# Fitting a nanobody to a MoaD/ThiS family protein

The surface this nanobody covers is a patch of hydrophobic strand residues, bordered by loops that mix charged and nonpolar side chains. It belongs to the target, a MoaD/ThiS family protein from Candidatus Lokiarchaeota archaeon. All structures and binding outcomes here are computed, not measured.

Target sequence: MIMKVEILYFADFKDITGKDREFLELKENTVEGLTSEILSKYNPLKNLIWDEEIKKLKGNISIVINDKLITDKNKGETELIDGDKVAFLLPFAGG

Starting nanobody: QVQLVESGGGLVQAGGSLRLSCAASGFISGNNITWWYRQAPGKEREWVAAINGSGSDTWYADSVKGRFTISRDNAKNTVYLQMNSLKPEDTAVYYCNVLDLLSKDREGVYWGQGTQVTVSA

Predicted structure:
């Protein structure tokens, strides 16, 4: 089964990727699986979202799936389903 | 162009209440998420409460559950934060932040300039 999600790029994410959004096929159906895909494609995103010391998403990143905010401490383990829209958000204004 | 203006901050004694407002000008689609964040001096900005575009879902940080209530009036393009049982630890600048999930331009994430809340012992 091929699982596709739509990742939405806002602010600095849009600047780095050069895209507004992207459909991605995932090998692993979790937020961490999505993260692995986009980091392999756009290495500079590591500096924004990834904590190399603990090998997890940074704690200050907000994740929105469809119109729902993910508040779980283990947010990387959150399951994704086909057709989900996902956005990552930083807690700081760009300007 | 979207602008957010927070209001309702001020000085209040511990145990008191304040109601913050975040009024939006410009177009924001109904498919959005609005947050209140706060930042105390010398600390990282942290989220406090969030609400989706319809108001059907709300979320709260553990530190404010049971004391703060987020709501919205879409006819007025305004999101509110009712803060009850305030503690000195709630002292911070409070910011509203909107993500418009249907925005197709480079913007789509908007921040206000903040409103100060000071809770005295």
């Amino acid at each position: 089964m091929i699982m596709k999600v739509e990742i939405l790029y806002f602010a600095d994410f849009k600047d780095i990727t050069g895209k507004d959004r992207e459909f991605l096929e995932l090998k692993e159906n979790t937020v961490e699986g999505l993260t692995s895909e986009i980091l392999s494609k756009y290495n500079p995103l590591k500096n924004l979202i990834w904590d190399e010391e603990i090998k997890k998403l940074k704690g200050n990143i907000s994740i929105v799936i469809n119109d729902k905010l993910i508040t779980d401490k283990n947010k990387g383990e959150t399951e994704l389903i086909d057709g989900d829209k996902v956005a990552f958000l930083l807690p700081f204004a760009g300007g | 162009q979207v602008q957010l203006v927070e209001s309702g901050g001020g000085l209040v004694q511990a145990g008191g209440s304040l109601r913050l407002s975040c009024a939006a000008s410009g177009f924001i689609s109904g498919n959005n998420i609005t947050w209140w964040y706060r930042q105390a001096p010398g600390k990282e900005r942290e989220w406090v409460a969030a609400i989706n575009g319809s108001g059907s879902d709300t979320w709260y940080a553990d530190s404010v559950k049971g004391r703060f209530t987020i709501s919205r009036d879409n006819a007025k393009n305004t999101v509110y934060l009712q803060m009850n049982s305030l503690k000195p630890e709630d002292t911070a600048v409070y910011y509203c932040n909107v993500l418009d999930l249907l925005s197709k331009d480079r913007e789509g994430v908007y921040w206000g300039q903040g409103t100060q809340v000071t809770v005295s012992a």

Numbering runs sequentially along each chain, without an antibody scheme. Every swap is in the binder, whose variable loops are CDR1, CDR2 and CDR3. The starting design is the first running best.

## Variant 1

Where is the E107F variant predicted to land relative to the running best?

Result: Below it. In CDR3, Glu107 only grazes target Phe10 and Lys14. The phenylalanine variant cannot be placed confidently on the target, and those faint contacts do not explain why.

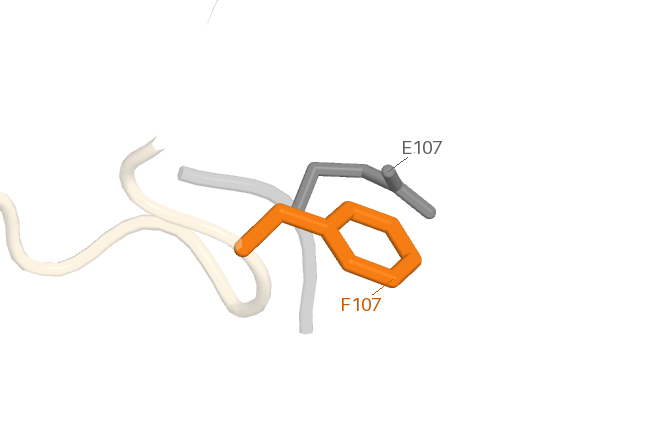
E107F, with the old side chain gray and the new one orange; target residues, blue in other close-ups, are too distant to be drawn. Only one of the repeated predictions is pictured each time, with dashes for its possible hydrogen bonds; the description keeps to bonds found in a majority of the models.

## Variant 2

Is the variant with N31T and S103Y likely to gain or lose affinity?

Result: Likely neither, so the running best stays. In CDR1, Asn31 brushes target Asp67, while threonine brushes both that residue and target Asn66. In CDR3, Ser103 has no steady partner, while tyrosine rests against target Arg21. Binder Arg45 also meets target Phe92, yet the added contacts bring no evident benefit.

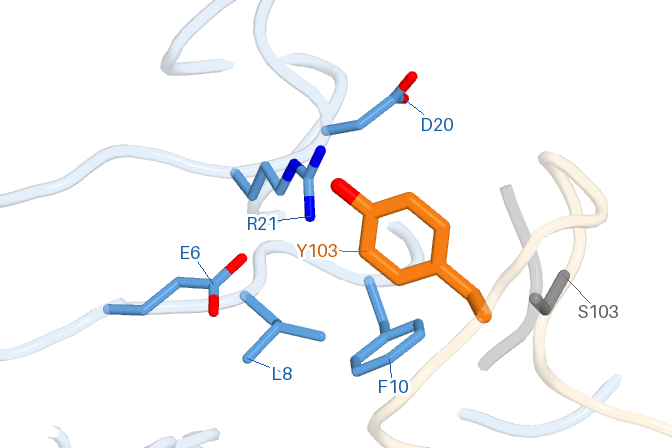
S103Y near target Leu8, Phe10 and Arg21.

## Variant 3

What does L101V do to predicted affinity?

Result: Lowers it. Leu101 in CDR3 lies against target Val64 and Asp67. Valine gives no reliable pose, perhaps because its shorter side chain cannot reach as far across this surface.

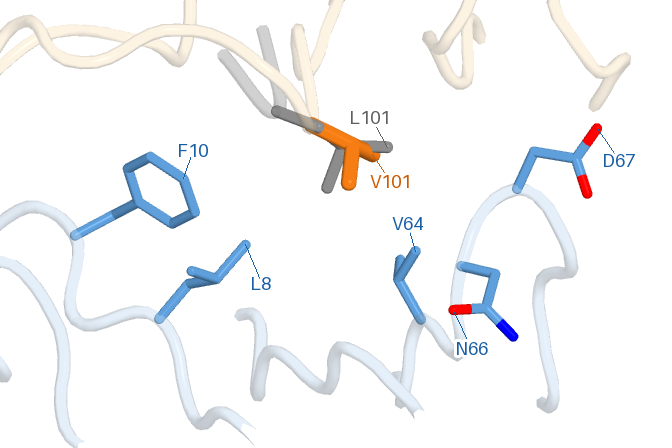
L101V near target Val64, Asn66 and Asp67.

## Variant 4

Consider A50S with R106L. Does the pair raise, lower or preserve modelled binding?

Result: Lowers it. Ala50 in CDR2 lightly touches target Leu69, and Arg106 in CDR3 hydrogen-bonds through its backbone to target Lys14. The variant's placement is uncertain, and neither swap can be blamed alone.

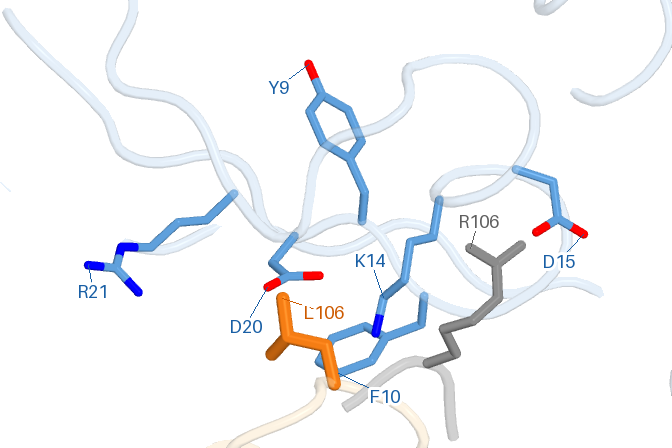
R106L laid onto the earlier design's pose, near target Phe10, Lys14 and Asp15.

## Variant 5

Is L99G expected to enhance or reduce affinity?

Result: Expected to reduce it greatly. Leu99 in CDR3 nestles among target Phe10, Val64 and Leu89. Glycine has no side chain to offer, probably leaving this hydrophobic patch unfilled, and no convincing complex emerges.

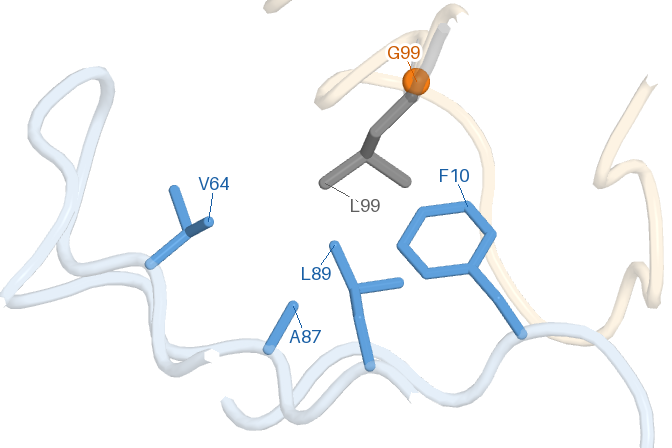
L99G overlaid on the earlier pose, with target Phe10, Val64 and Leu89.

## Variant 6

Relative to the running best, is the variant with N97R and D105T predicted to bind more tightly or more loosely?

Result: More tightly, and both CDR3 swaps carry forward. Asn97 has no steady contact, whereas the longer arginine just reaches target Leu90 and Phe92. Asp105's backbone hydrogen bond to target Lys14 gives way to glancing threonine contacts with target Phe10 and Lys14.

Elsewhere, binder Arg106 gains packing and a backbone-to-backbone hydrogen bond with target Ala11, binder Asp57 settles against target Lys68, and binder Val109 loses its packing on target Phe10. The benefit may come from a resettled loop, but neither swap is isolated.

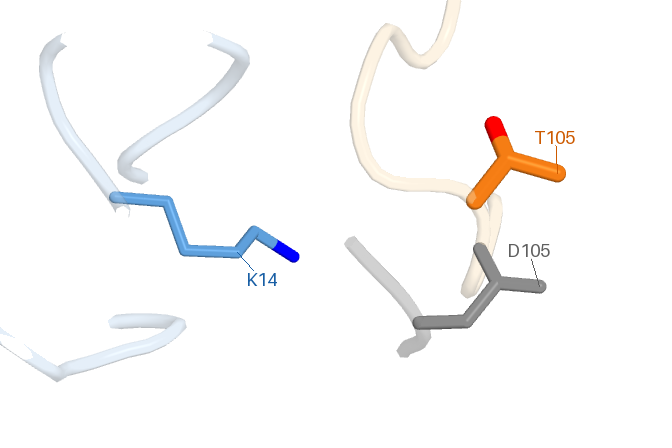
D105T beside target Lys14.

## Variant 7

Where does the variant with L99Y and R106E land in predicted affinity?

Result: Far below the running best. Binder Leu99 sits against target Phe10 and Leu89, while binder Arg106 now forms salt bridges with target Asp12 and Asp15. No dependable pose is found. Tyrosine may crowd the patch, and glutamate may repel the aspartates.

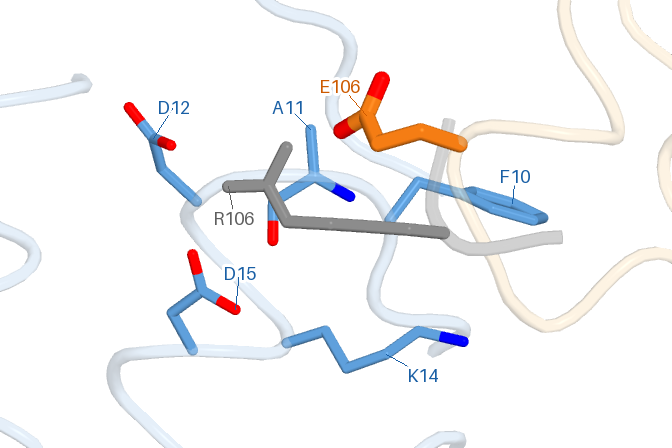
R106E superimposed on the earlier pose, near target Ala11, Asp12 and Asp15.

## Variant 8

Is the variant with L99I and G108I likely to gain or lose affinity?

Result: Likely to lose a great deal. Both CDR3 positions meet target Phe10, Leu99 closely and Gly108 faintly. The variant has no clear placement. Isoleucine's different branching may fit poorly at 99, or its bulk may restrict the loop at 108.

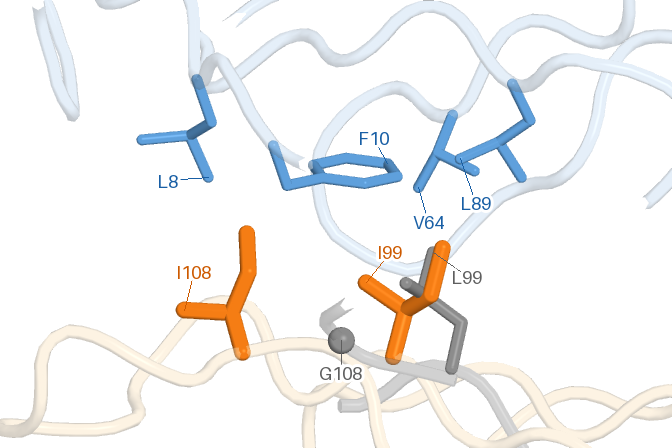
L99I and G108I with target Phe10, Val64 and Leu89.

## Variant 9

What do S54P and L101K do to computed affinity?

Result: They lower it sharply. Ser54 in CDR2 has no lasting contact, and binder Leu101 lies on target Leu8 and Val64. The new pose is unresolved. Lysine may bring charge onto a nonpolar surface, or proline may distort CDR2.

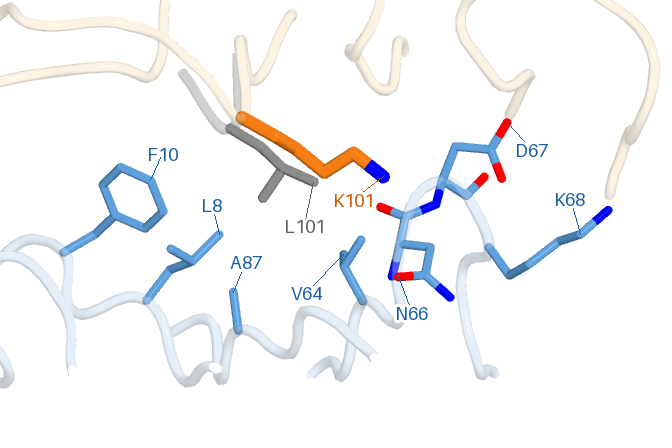
L101K laid onto the earlier pose, near target Leu8, Val64 and Asp67.

## Variant 10

Consider N52Y. Does it raise, lower or preserve predicted binding?

Result: Lowers it greatly. Asn52 in CDR2 hydrogen-bonds to target Asp67. Tyrosine yields no trustworthy pose, and its large ring probably cannot put a hydrogen-bond donor where the compact amide does.

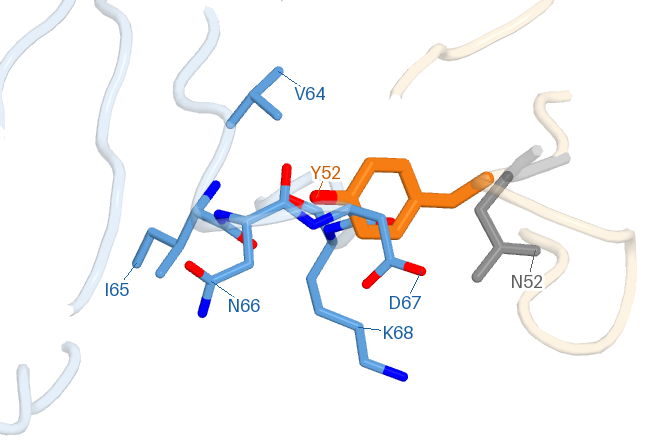
N52Y overlaid on the earlier pose, beside target Asn66, Asp67 and Lys68.

## Variant 11

Are R97K and G108A together expected to enhance or reduce affinity?

Result: Expected to reduce it strongly. Binder Arg97 skims target Leu90 and Phe92, and binder Gly108 skims target Phe10. Such light contacts do not explain why two conservative swaps leave the complex uncertain.

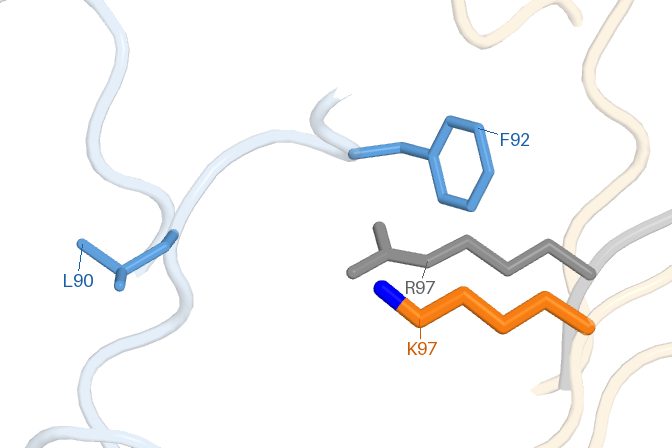
R97K near target Leu90 and Phe92.

## Variant 12

Relative to the running best, is the R106H variant modelled as a tighter or a looser binder?

Result: Tighter, and it becomes the running best. Arg106's salt bridges to target Asp12 and Asp15 go, as does its backbone bond to target Ala11. Histidine lies against target Ala11 and Lys14.

Binder Trp35, Tyr37 and Trp47 gain packing on target Val64, Pro91 and Leu69 respectively, while binder Leu101 loses target Leu8. The compact ring may let the aromatic face seat better, outweighing the lost salt bridges.

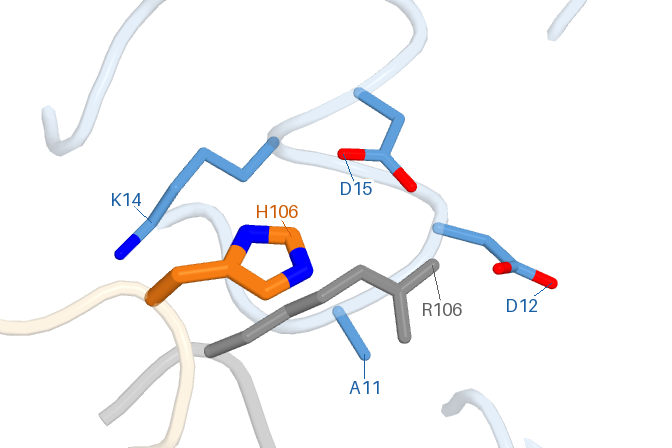
R106H with target Ala11, Asp12, Lys14 and Asp15.

## Variant 13

Where is the variant with R97Y and L99W predicted to land?

Result: Far below the running best. Binder Arg97 now rests on target Leu89 and hydrogen-bonds to the backbone of target Leu90 and Gly95, while binder Leu99 covers the hydrophobic patch. No firm pose emerges. Tyrosine may forfeit those bonds, and tryptophan may be too bulky.

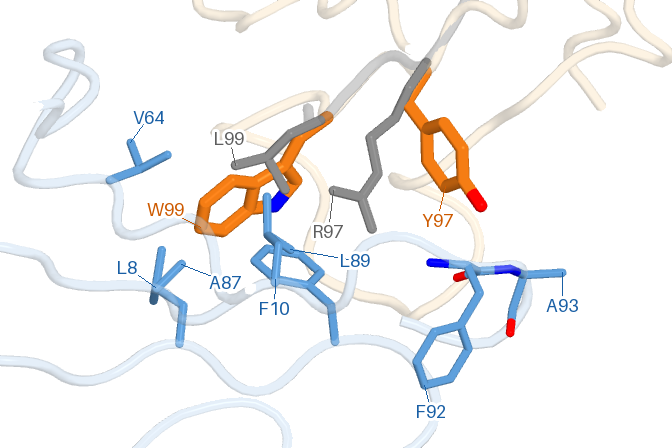
R97Y and L99W laid onto the earlier pose, near target Phe10, Leu89 and Phe92.

## Variant 14

Is the variant with R97D and L99N likely to gain or lose affinity?

Result: Likely to lose heavily. The binder cannot be positioned reliably. Aspartate cannot donate arginine's hydrogen bonds to the target backbone, and asparagine is a polar substitute for leucine against target Phe10, Val64 and Leu89. Either could account for the drop.

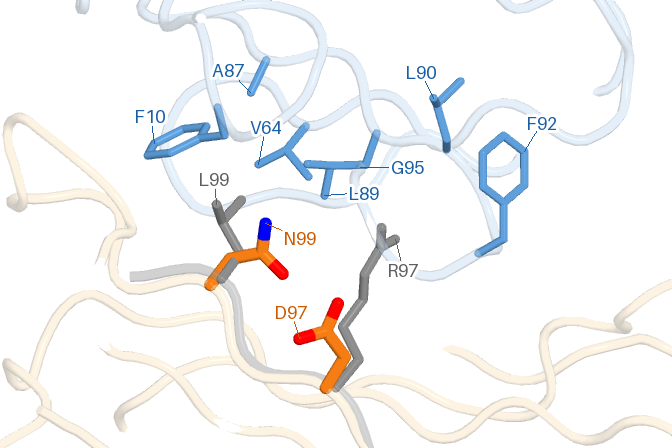
R97D and L99N overlaid on the earlier pose, with target Val64, Leu89, Leu90 and Gly95.

## Variant 15

What do D57Q and W59Q do to predicted affinity?

Result: They lower it steeply. In CDR2, Asp57 forms a salt bridge with target Lys68, though it sits near the like charge of target Asp67. Binder Trp59 spans target Lys68, Leu69 and Thr71 and hydrogen-bonds to that leucine's backbone. The glutamines give no settled pose. Losing the bridge and the broad ring probably outweighs any relief from repulsion.

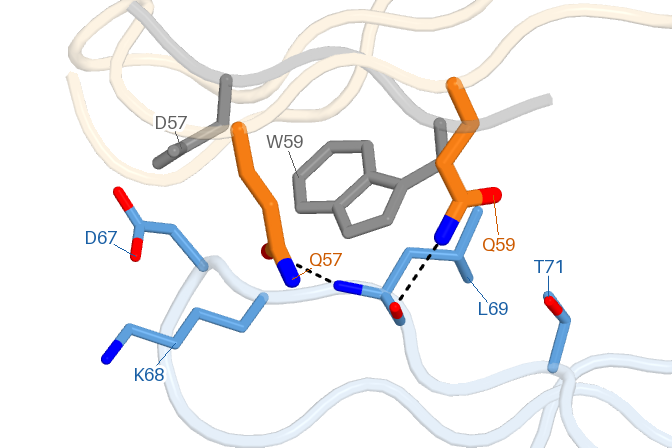
D57Q and W59Q beside target Asp67, Lys68, Leu69 and Thr71.

## Variant 16

Consider R97K with T105L. Does the pair raise, lower or preserve computed binding?

Result: Lowers it greatly. Binder Thr105 only brushes target Lys14, and the variant's pose is doubtful. Lysine keeps Arg97's charge but may not bridge the backbone of target Leu90 and Gly95 as arginine's forked tip does. Neither R97K variant tests that swap alone, however.

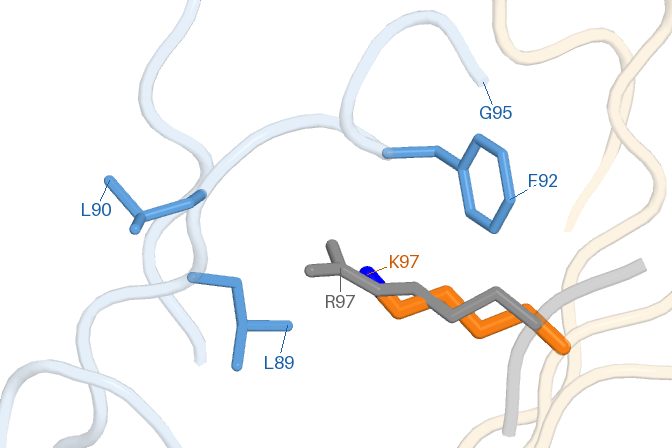
R97K with target Leu89, Leu90, Phe92 and Gly95.

## Variant 17

Is G108Y expected to enhance or reduce affinity?

Result: Expected to reduce it. Where glycine grazes target Phe10, tyrosine presses on target Leu8 and Phe10. But binder His106 loses its packing on target Ala11 and Lys14, and binder Leu101 shifts from target Asp67 to Asn66. The ring seems to gain its contacts at the expense of the rest of CDR3.

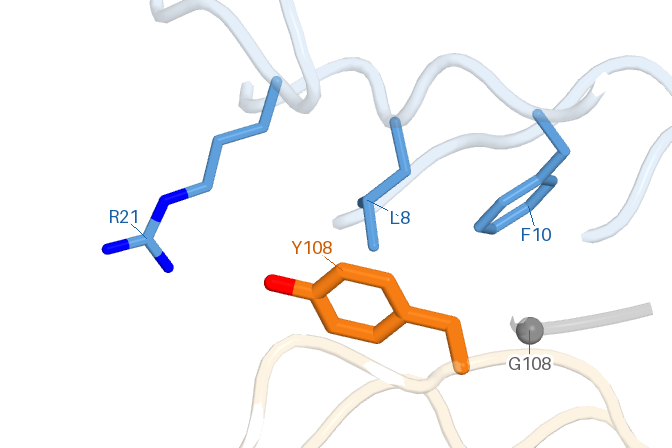
G108Y near target Leu8, Phe10 and Arg21.

## Variant 18

Relative to the running best, is the variant with L101I and L102D predicted to be tighter or looser?

Result: Much tighter, and both CDR3 swaps are kept. Leu102 scarcely meets target Lys85, whereas aspartate forms a salt bridge with it. Binder Ile101 keeps leucine's packing on target Asp67 but not on target Val64. Binder His106 gains a backbone hydrogen bond to target Lys14 and loses its packing on target Ala11. The new charge pair is a plausible cause, though the swaps are not separated.

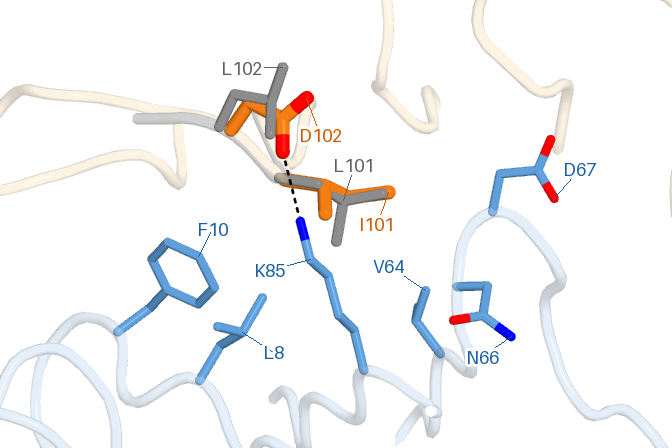
L101I and L102D with target Val64, Asp67 and Lys85.

## Variant 19

Where does the variant with W59F and S103W land in modelled affinity?

Result: Far below the running best. Phenylalanine lacks the ring NH with which binder Trp59 can bond to the backbone of target Leu69. Binder Ser103 just touches target Arg21, and the variant has no secure placement. Since tyrosine at 103 is tolerated in variant 2, suspicion leans toward W59F, without proof.

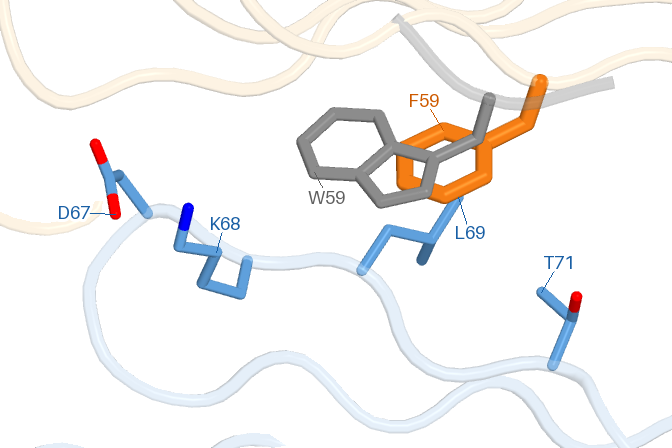
W59F near target Lys68, Leu69 and Thr71.

## The overall best

Variant 18 is the best design, carrying N97R, L101I, L102D, D105T and R106H. Its interface is modelled with confidence, and it is predicted to bind far better than the start.

Final sequence: QVQLVESGGGLVQAGGSLRLSCAASGFISGNNITWWYRQAPGKEREWVAAINGSGSDTWYADSVKGRFTISRDNAKNTVYLQMNSLKPEDTAVYYCRVLDIDSKTHEGVYWGQGTQVTVSA

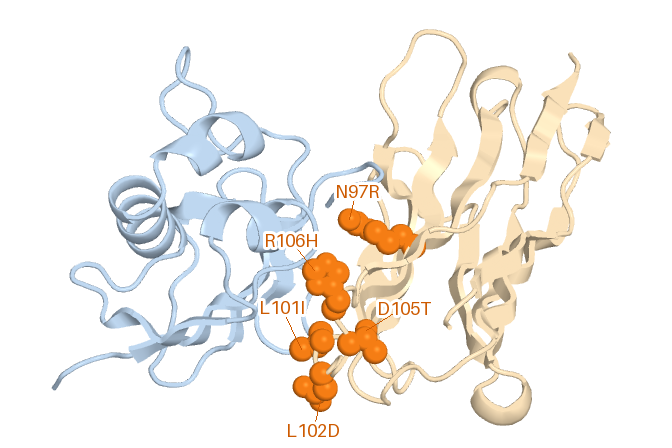
The final complex, with the target pale blue, the binder pale orange and side chains that differ from the start as orange spheres.

## What does this target want from a binder?

The predictions favor hydrophobic cover for target Phe10, Val64 and Leu89, with leucine at binder position 99, supported by binder Ile33, Trp35 and Val109. Framework aromatics extend that cover: binder Trp47 lies on target Leu69 and Thr71, and binder Tyr37 and Trp111 meet the stretch around target Pro91.

Around this patch they favor matched polar partners. Binder Asn52 pairs with target Asp67, and binder Asp57 and Asp102 with target Lys68 and Lys85. Binder Trp59 and Arg97 combine packing with hydrogen bonds to the target backbone. In CDR3, histidine is preferred to arginine at 106, and leucine or isoleucine suits 101.

The predictions disfavor removing the side chain at binder position 99, shortening 101 to valine, and putting tyrosine at 52 or 108 or phenylalanine at 107. Other replacements of binder Leu99, and those of Asp57, Trp59 and Arg97, also fare badly, though only paired swaps test them. An added contact is not enough in itself, especially when it displaces its neighbors.